# Substitutions in an antibody against a bacterial ferredoxin

The target is the ferredoxin subunit of a non-heme iron oxygenase from Chloroflexota, or possibly one domain of it.

Target sequence: MKANEFRPAQLKPGQVTRLHVDGEPVAVYNVDGVFFATHDHCTHARGPLSEGRLDGKKIICPWHDSCFDVTDGSVLCGPARKPVKTYQVTVAGEIARVE

The site consists largely of loops and strands. It includes target His44, Glu51 to Arg53, Ile60 to Asp65, Pro79 and Arg81. The binder is an antibody Fv, with each chain numbered sequentially rather than by an antibody convention.

Starting design: VH: QVQLQESGPGLVKPSETLSLTCTVSGGFGPYRSIRWGWIRQPPGKGLEWIGSISGSGSTEYNPSLKSRVTISVDTSKNQFSLKMNSMTAADTAVYYCARQGGGSEDDGTVYYTGDFAYWGQGTLVTVSS VL: QSALTQPPSVSGAPGQRVAISCTGSSANIEGLGEIHWYQQLPRTAPKLLIYGDDRDSSGVPDRFSGSQSGTSASLVITGLQPEDEADYFCQSYDNSRKVVVFGTGTKVTVL

Predicted structure:
């Protein structure tokens, strides 16, 4: 399985995992059965969003509690002020690919 | 959001062991990039870092205190603890627990900031007969 | 022992500008990362005030700013207010030695 792929059955609702897209760390979120992906680094201090807490579509960074909407990368709460980059998730059978 | 609260005795006799616990609410998890720290402050003096621990149990200690300090974590109770042996009057201080940011576990990433964004209220520990 | 030296005290009248230096010794500076600043009001825990190179902390007034150049950093308070009377500490993390370093502390007095 490639670095930018995951098994949807192994990422349950409310869970977050990390993988790599072209060498960049990327967080993948299961929001009620729908998968979203953002860059793993919080725009505030580069804290790992994949280690944060997912609350609905809101990911809360573990370092300083900035939070983002995982569906579009927008900032929902500071101290972060810039959105995170988003990635596309394509599910094909038992494998999903992030690009 | 994250709240930290110190608990333990306020009075310790000389030569005895101090045991403090920090209870974390609103965000304790298996944060591989987060460390949990102990900092103390003698009355009217500056801040002294004692040590920090990751959720996996990896520790960092102030070299000047390392020989008598043990920090541990219990993730099932959302707690981390400080034990400090051989207490003396010079150890009288307010003891704080705090969450330390900026760490990573395995990809060559080091602590980028290492700051303490969330602190407990502090607990005074007096060493006296 | 602290590896970051700060002046023990600075003072200013309301509305004035004060600056607090934070200087590492040559033995301690080479492994240090970014400098962070904490405000400690009487009888309270320290509060992270400034971190990194351009962080805007929620609830921190614009009159507080930090800068870092080489072996030293500075916290500047413009438009000094009576409520700014507190102790201020700088802090860094030595990633190579995995050691936290606090500054010696500065008491700010508002005249």

All structures and outcomes here are computational predictions, and no binding has been measured. Each variant is made from, and compared with, the working design, meaning the best so far.

## 1. Heavy-chain S104Y + light-chain D54E

The starting design has no reliable placement on the target, so neither heavy-chain Ser104 in CDR-H3 nor light-chain Asp54 in CDR-L2 has assignable contacts. Computed binding goes down when both are enlarged. Placement remains too uncertain to suggest why.

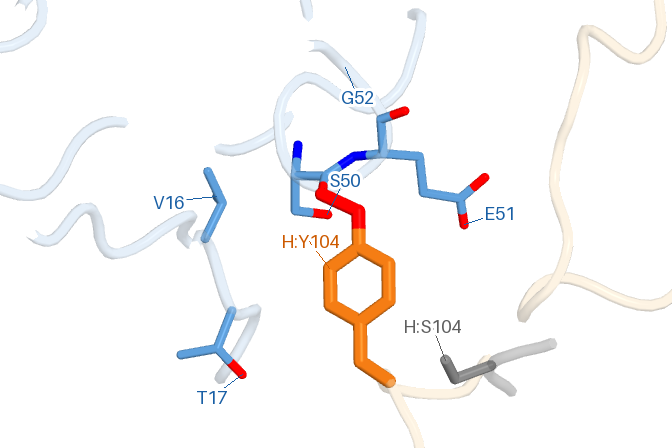
Heavy-chain S104Y is overlaid on the variant's pose, with the old side chain gray, the new one orange, and target residues, including Val16, Thr17 and Glu51, blue. The close-ups each come from a single predicted structure, whose polar contacts are dashed; only those that persist from model to model count as bonds in the text.

## 2. Heavy-chain I34Y + D106W

Aromatic residues replace heavy-chain Ile34 in CDR-H1 and Asp106 in CDR-H3, neither of which has defined partners. The variant is inferior by the score and offers no dependable contacts to interpret.

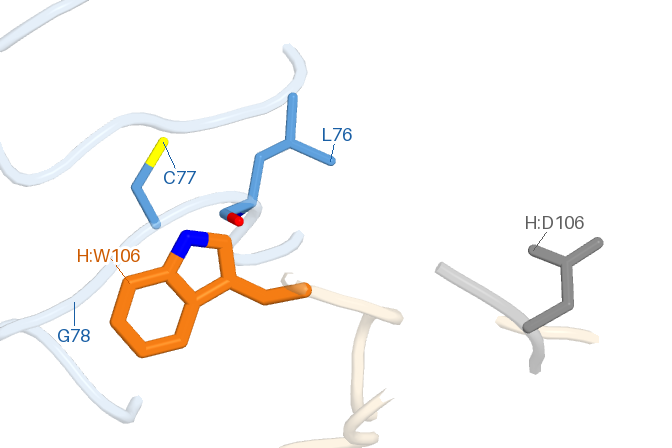
Heavy-chain D106W is overlaid near target Leu76, Cys77 and Gly78.

## 3. Heavy-chain I34Y + G102F

The same tyrosine now accompanies phenylalanine in place of heavy-chain Gly102, whose contacts are also undefined. Predicted affinity decreases. With no settled pose, the cause is unclear, and the starting design is retained.

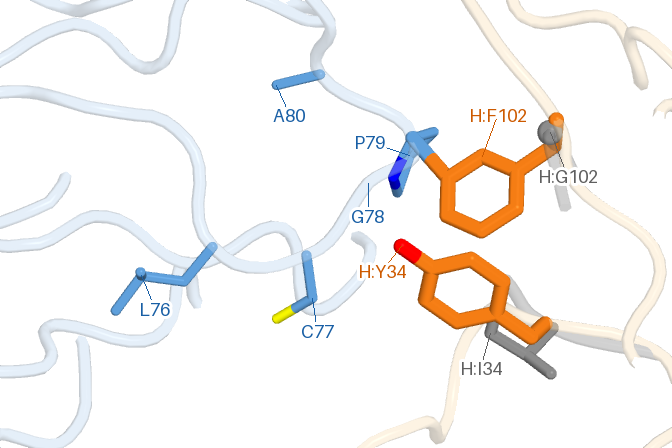
Heavy-chain I34Y + G102F is overlaid beside target Leu76 to Ala80.

## 4. Heavy-chain Y31I + G101P

Heavy-chain Tyr31 in CDR-H1 and Gly101 in CDR-H3, both without defined partners, become isoleucine and proline. The pair is predicted to strengthen binding and enters the working design.

A defined pose emerges: heavy-chain Pro101 rests against target Trp63, while heavy-chain Ile31 grazes target Glu51 and Pro62. Proline may stiffen the loop and offer the indole a nonpolar surface, although this variant cannot separate the two substitutions.

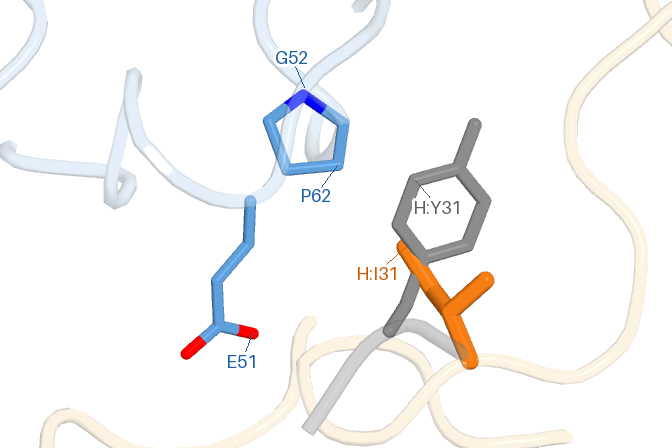
Heavy-chain Y31I is shown with target Glu51, Gly52 and Pro62.

## 5. Heavy-chain I34Y

In the working design, heavy-chain Ile34 lies against target Pro62 and Trp63. With tyrosine there, computed binding goes down sharply, and the pose becomes unreliable. The larger ring probably fits poorly, consistent with both earlier variants containing it.

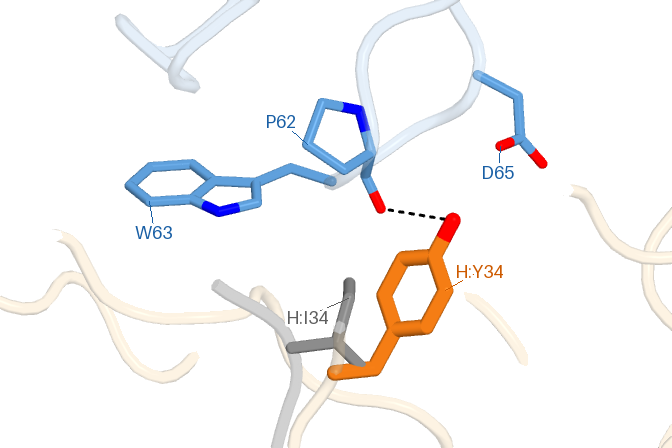
Heavy-chain I34Y is shown with target Pro62, Trp63 and Asp65.

## 6. Heavy-chain A117Y

Heavy-chain Ala117 in CDR-H3 only just reaches target His64. Predicted affinity increases with tyrosine, which is kept. The new ring packs against His64, apparently outweighing the loss of a hydrogen bond from heavy-chain Tyr118 to that histidine's backbone.

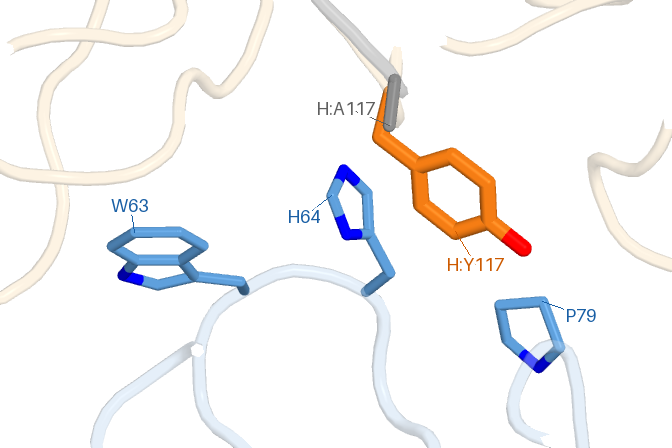
Heavy-chain A117Y appears beside target Trp63, His64 and Pro79.

## 7. Light-chain D56M

Light-chain Asp56 in CDR-L2 makes glancing contact with target His44, Pro79 and Arg81. The methionine variant is far less likely to bind, by the model, and cannot be placed reliably. Removing a negative charge near Arg81 may contribute, but such faint contacts hardly explain so large an effect.

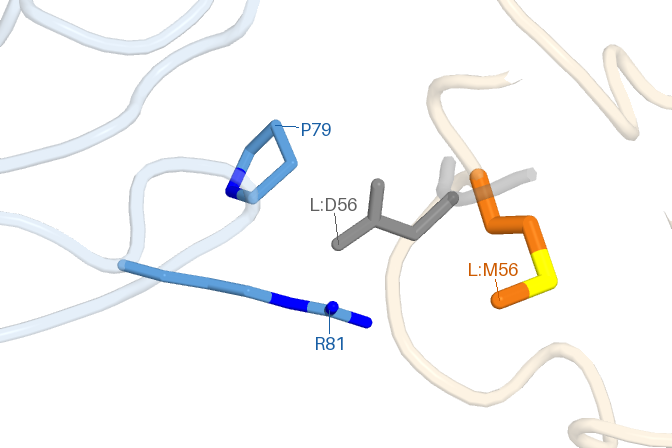
Light-chain D56M is overlaid on the earlier pose near target Pro79 and Arg81.

## 8. Light-chain D56M + R97L

The same methionine is paired with leucine in place of light-chain Arg97, a CDR-L3 residue with no consistent target partner. Predicted affinity decreases greatly, and the pose is again uncertain. Since D56M alone behaves similarly, little can be inferred about R97L.

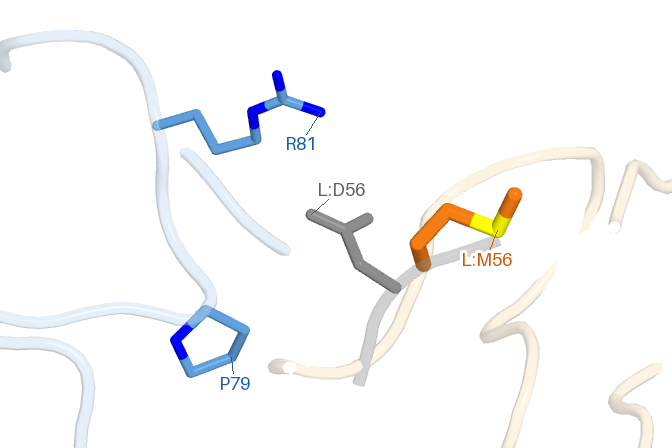
Light-chain D56M is shown with target Pro79 and Arg81.

## 9. Heavy-chain P101G + light-chain R55P

Heavy-chain Pro101 packs against target Trp63, while light-chain Arg55 sits near the like charge of target Arg81. Replacing both is predicted to weaken binding severely and leaves no dependable pose. Any relief of repulsion may be outweighed by a looser CDR-H3 or a CDR-L2 distorted by proline.

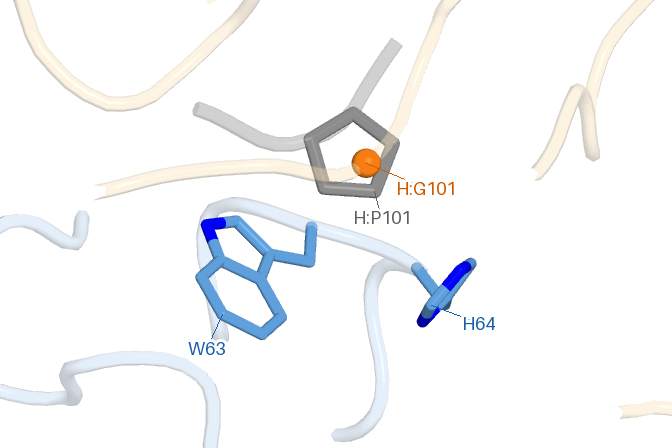
Heavy-chain P101G appears beside target Trp63 and His64.

## 10. Heavy-chain R99Y + Y117F

Heavy-chain Arg99 hydrogen-bonds to the backbone of target Pro62 and Trp63 and forms a salt bridge with target Asp65. Heavy-chain Tyr117 lies against target His64. The variant is far inferior by the score, and its placement is unresolved. Tyrosine cannot reproduce arginine's charged network, a plausible cause, though the hydroxyl removed at position 117 may also matter.

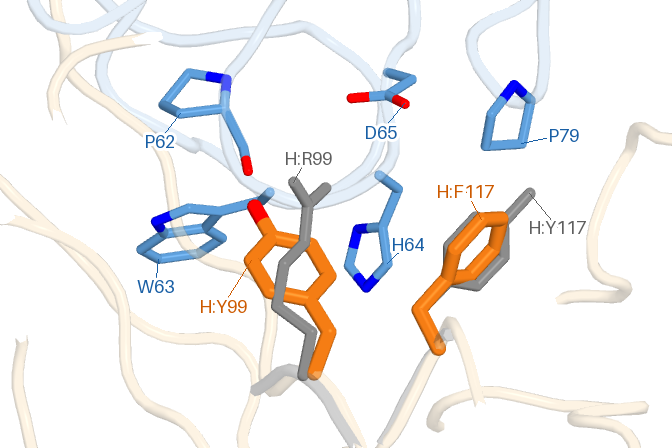
Heavy-chain R99Y + Y117F is overlaid on the earlier pose near target Pro62 to Asp65 and Pro79.

## 11. Heavy-chain P101A

Here only heavy-chain Pro101, a partner of target Trp63, changes. Computed binding goes down, so proline stays. Alanine still packs against Trp63, suggesting that proline adds something further, perhaps backbone restraint or a closer fit.

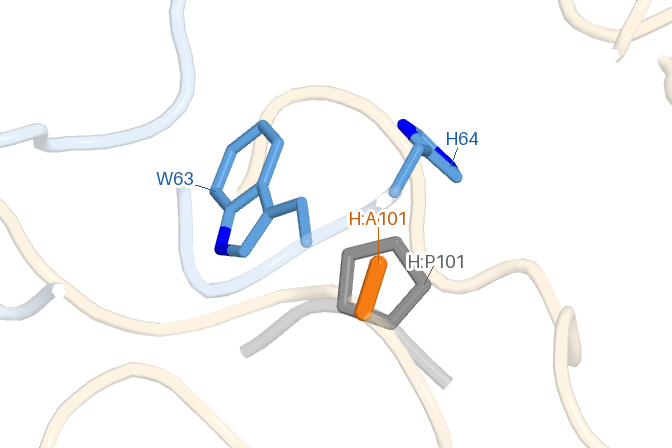
Heavy-chain P101A is shown with target Trp63 and His64.

## 12. Light-chain Y51L

Light-chain Tyr51, a framework residue, presses against target His44, Ala45 and His64. Leucine is superior by the score and is carried forward. It retains only the His44 packing, so added contact cannot explain the gain. The smaller side chain may be easier to accommodate.

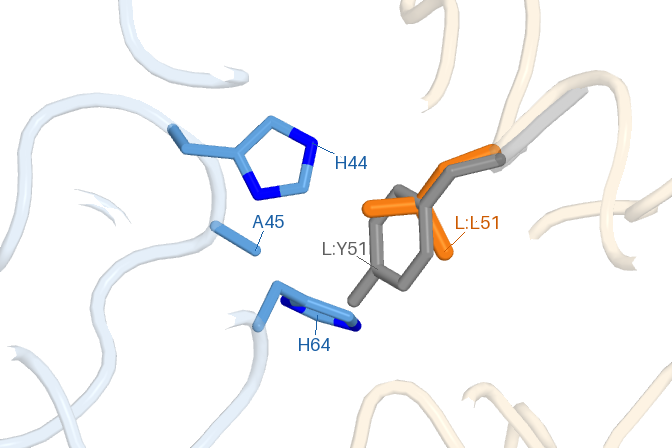
Light-chain Y51L appears beside target His44, Ala45 and His64.

## 13. Heavy-chain E105G + light-chain S57D

Heavy-chain Glu105 forms a salt bridge with target Arg18, and light-chain Ser57 brushes target Pro79. Computed binding goes up, and both substitutions join the working design.

Heavy-chain Gly105 merely grazes target Arg18 and Glu51, and heavy-chain Ser104 loses its packing against target Trp63. Light-chain Asp57 lightly contacts target Pro79 and Arg81. Loop freedom or attraction to Arg81 might compensate, but the contacts do not settle the matter.

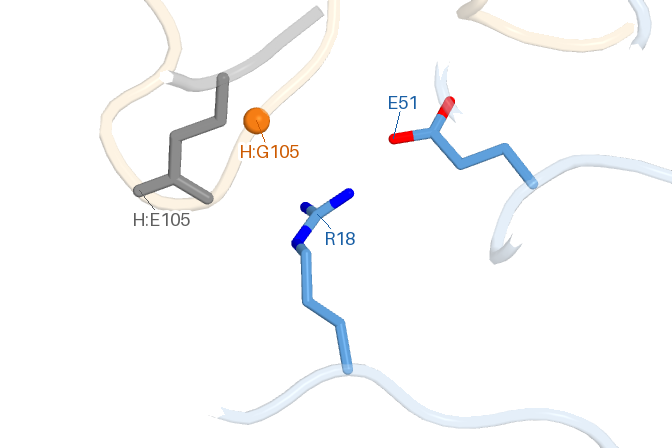
Heavy-chain E105G is overlaid near target Arg18 and Glu51.

## 14. Heavy-chain Y112R

Heavy-chain Tyr112 in CDR-H3 skims target Trp63. Arginine is predicted to weaken binding and is not kept. It finds no consistent partner, so the lost aromatic contact or the added charge may be responsible.

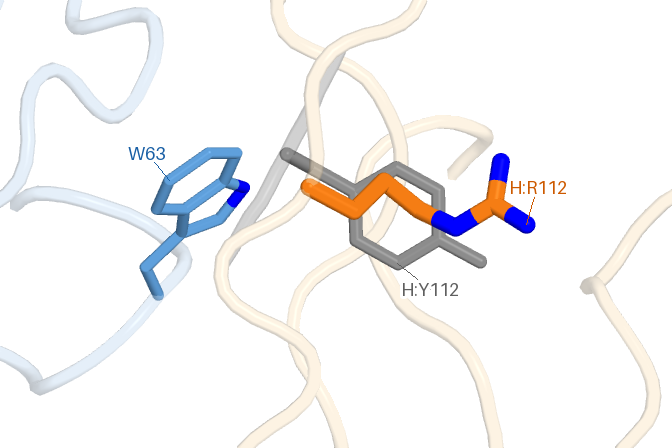
Heavy-chain Y112R is shown with target Trp63.

## 15. Light-chain D56M

In the present working design, light-chain Asp56 grazes only target Pro79. Predicted affinity decreases with methionine, so aspartate remains.

This time a pose persists. Methionine packs against target His44 and His64, and light-chain Leu51 also reaches His64. Heavy-chain Ser33 trades packing against target Glu51 for a backbone hydrogen bond to it and packing against target Pro48, while heavy-chain Phe28 loses target Ile60 and Cys61. Local gains seem to come at a cost elsewhere, and the missing charge may again matter.

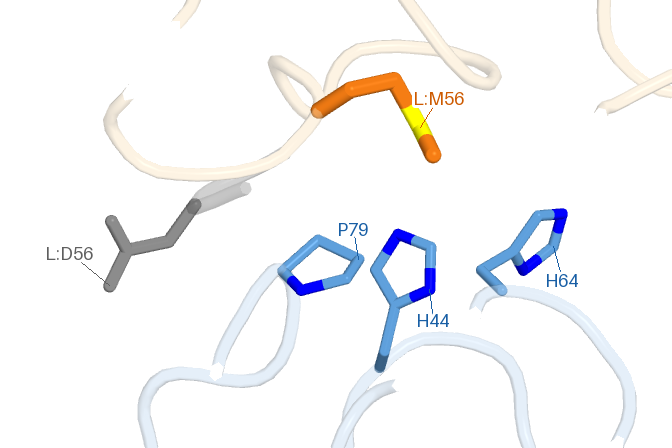
Light-chain D56M is overlaid near target His44, His64 and Pro79.

## 16. Heavy-chain F28L + S33D

In CDR-H1, heavy-chain Phe28 covers target Gly52, Arg53, Ile60, Cys61 and Pro62. Heavy-chain Ser33 packs against and hydrogen-bonds to target Glu51, and its backbone bonds to target Trp63. By the model, the variant is much less likely to bind.

Leucine reaches only Ile60, aspartate has no lasting contact, and heavy-chain Ile34 loses its packing against Pro62. Reduced nonpolar coverage and repulsion from Glu51 are both plausible causes.

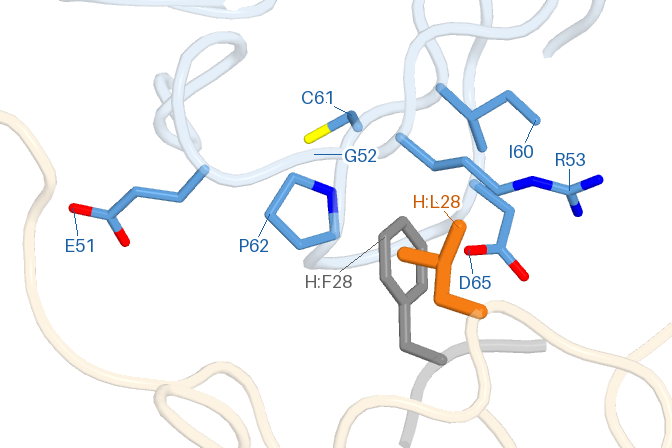
Heavy-chain F28L appears with target Glu51 to Arg53, Ile60 to Pro62, and Asp65.

## 17. Heavy-chain G102R + D115H

The backbone of heavy-chain Gly102 hydrogen-bonds to target Trp63, while heavy-chain Asp115 packs against and hydrogen-bonds to target His64. Computed binding goes down steeply, and the working design stands.

Both hydrogen bonds survive, and new contacts include heavy-chain His115 and Thr113 against Trp63. However, heavy-chain Phe28 loses packing against target Gly52 and Cys61, as does heavy-chain Ser33 against target Glu51. The bulkier, more positive pair may shift the binder, though the contacts do not fully explain the drop.

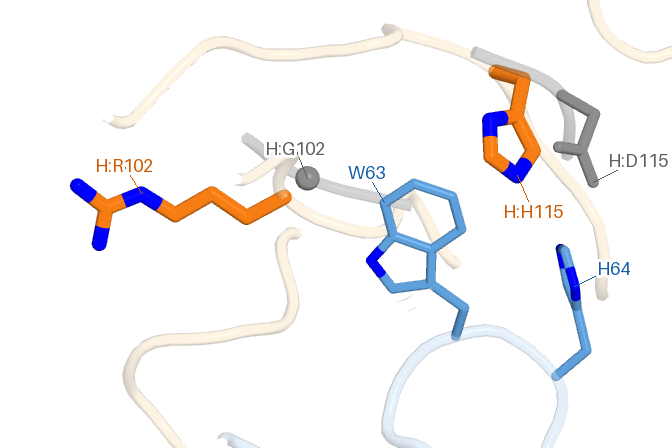
Heavy-chain G102R + D115H is shown with target Trp63 and His64.

## What the target asks of a binder

The best design overall is variant 13, carrying heavy-chain Y31I + G101P + E105G + A117Y and light-chain Y51L + S57D. It is far superior to the start by the score, although its predicted interface is only moderately confident.

Final design: VH: QVQLQESGPGLVKPSETLSLTCTVSGGFGPIRSIRWGWIRQPPGKGLEWIGSISGSGSTEYNPSLKSRVTISVDTSKNQFSLKMNSMTAADTAVYYCARQPGGSGDDGTVYYTGDFYYWGQGTLVTVSS VL: QSALTQPPSVSGAPGQRVAISCTGSSANIEGLGEIHWYQQLPRTAPKLLILGDDRDDSGVPDRFSGSQSGTSASLVITGLQPEDEADYFCQSYDNSRKVVVFGTGTKVTVL

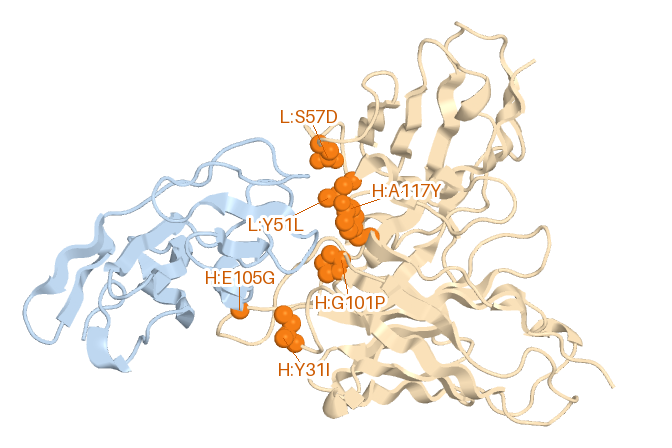
The final complex shows the target in pale blue and the binder in pale orange, with side chains that differ from the start as orange spheres.

The predictions favor a heavy-chain grip on target Pro62 to Asp65. In CDR-H3, this means arginine at 99 for the target's backbone and Asp65, proline at 101 against Trp63, and tyrosine at 117 against His64. Heavy-chain Gly102, Asp115 and Tyr118 add hydrogen bonds. In CDR-H1, the favored arrangement is a broad aromatic at 28, a small hydrogen-bond donor at 33 and isoleucine at 34, with heavy-chain Arg32 pairing with target Glu51.

On the light chain, the predictions favor leucine at 51 beside target His44 and aspartates at 56 and 57 near target Pro79 and Arg81. The preferences at light-chain 57 and heavy-chain 28, 31, 33, 99, 102, 105 and 115 rest only on paired substitutions, and heavy-chain 32 and 118 are untested.

The model disfavors tyrosine at heavy-chain 34, alanine at heavy-chain 101, arginine at heavy-chain 112 and methionine at light-chain 56. It also disfavors variants that gain contacts elsewhere while giving up the packing of heavy-chain Phe28.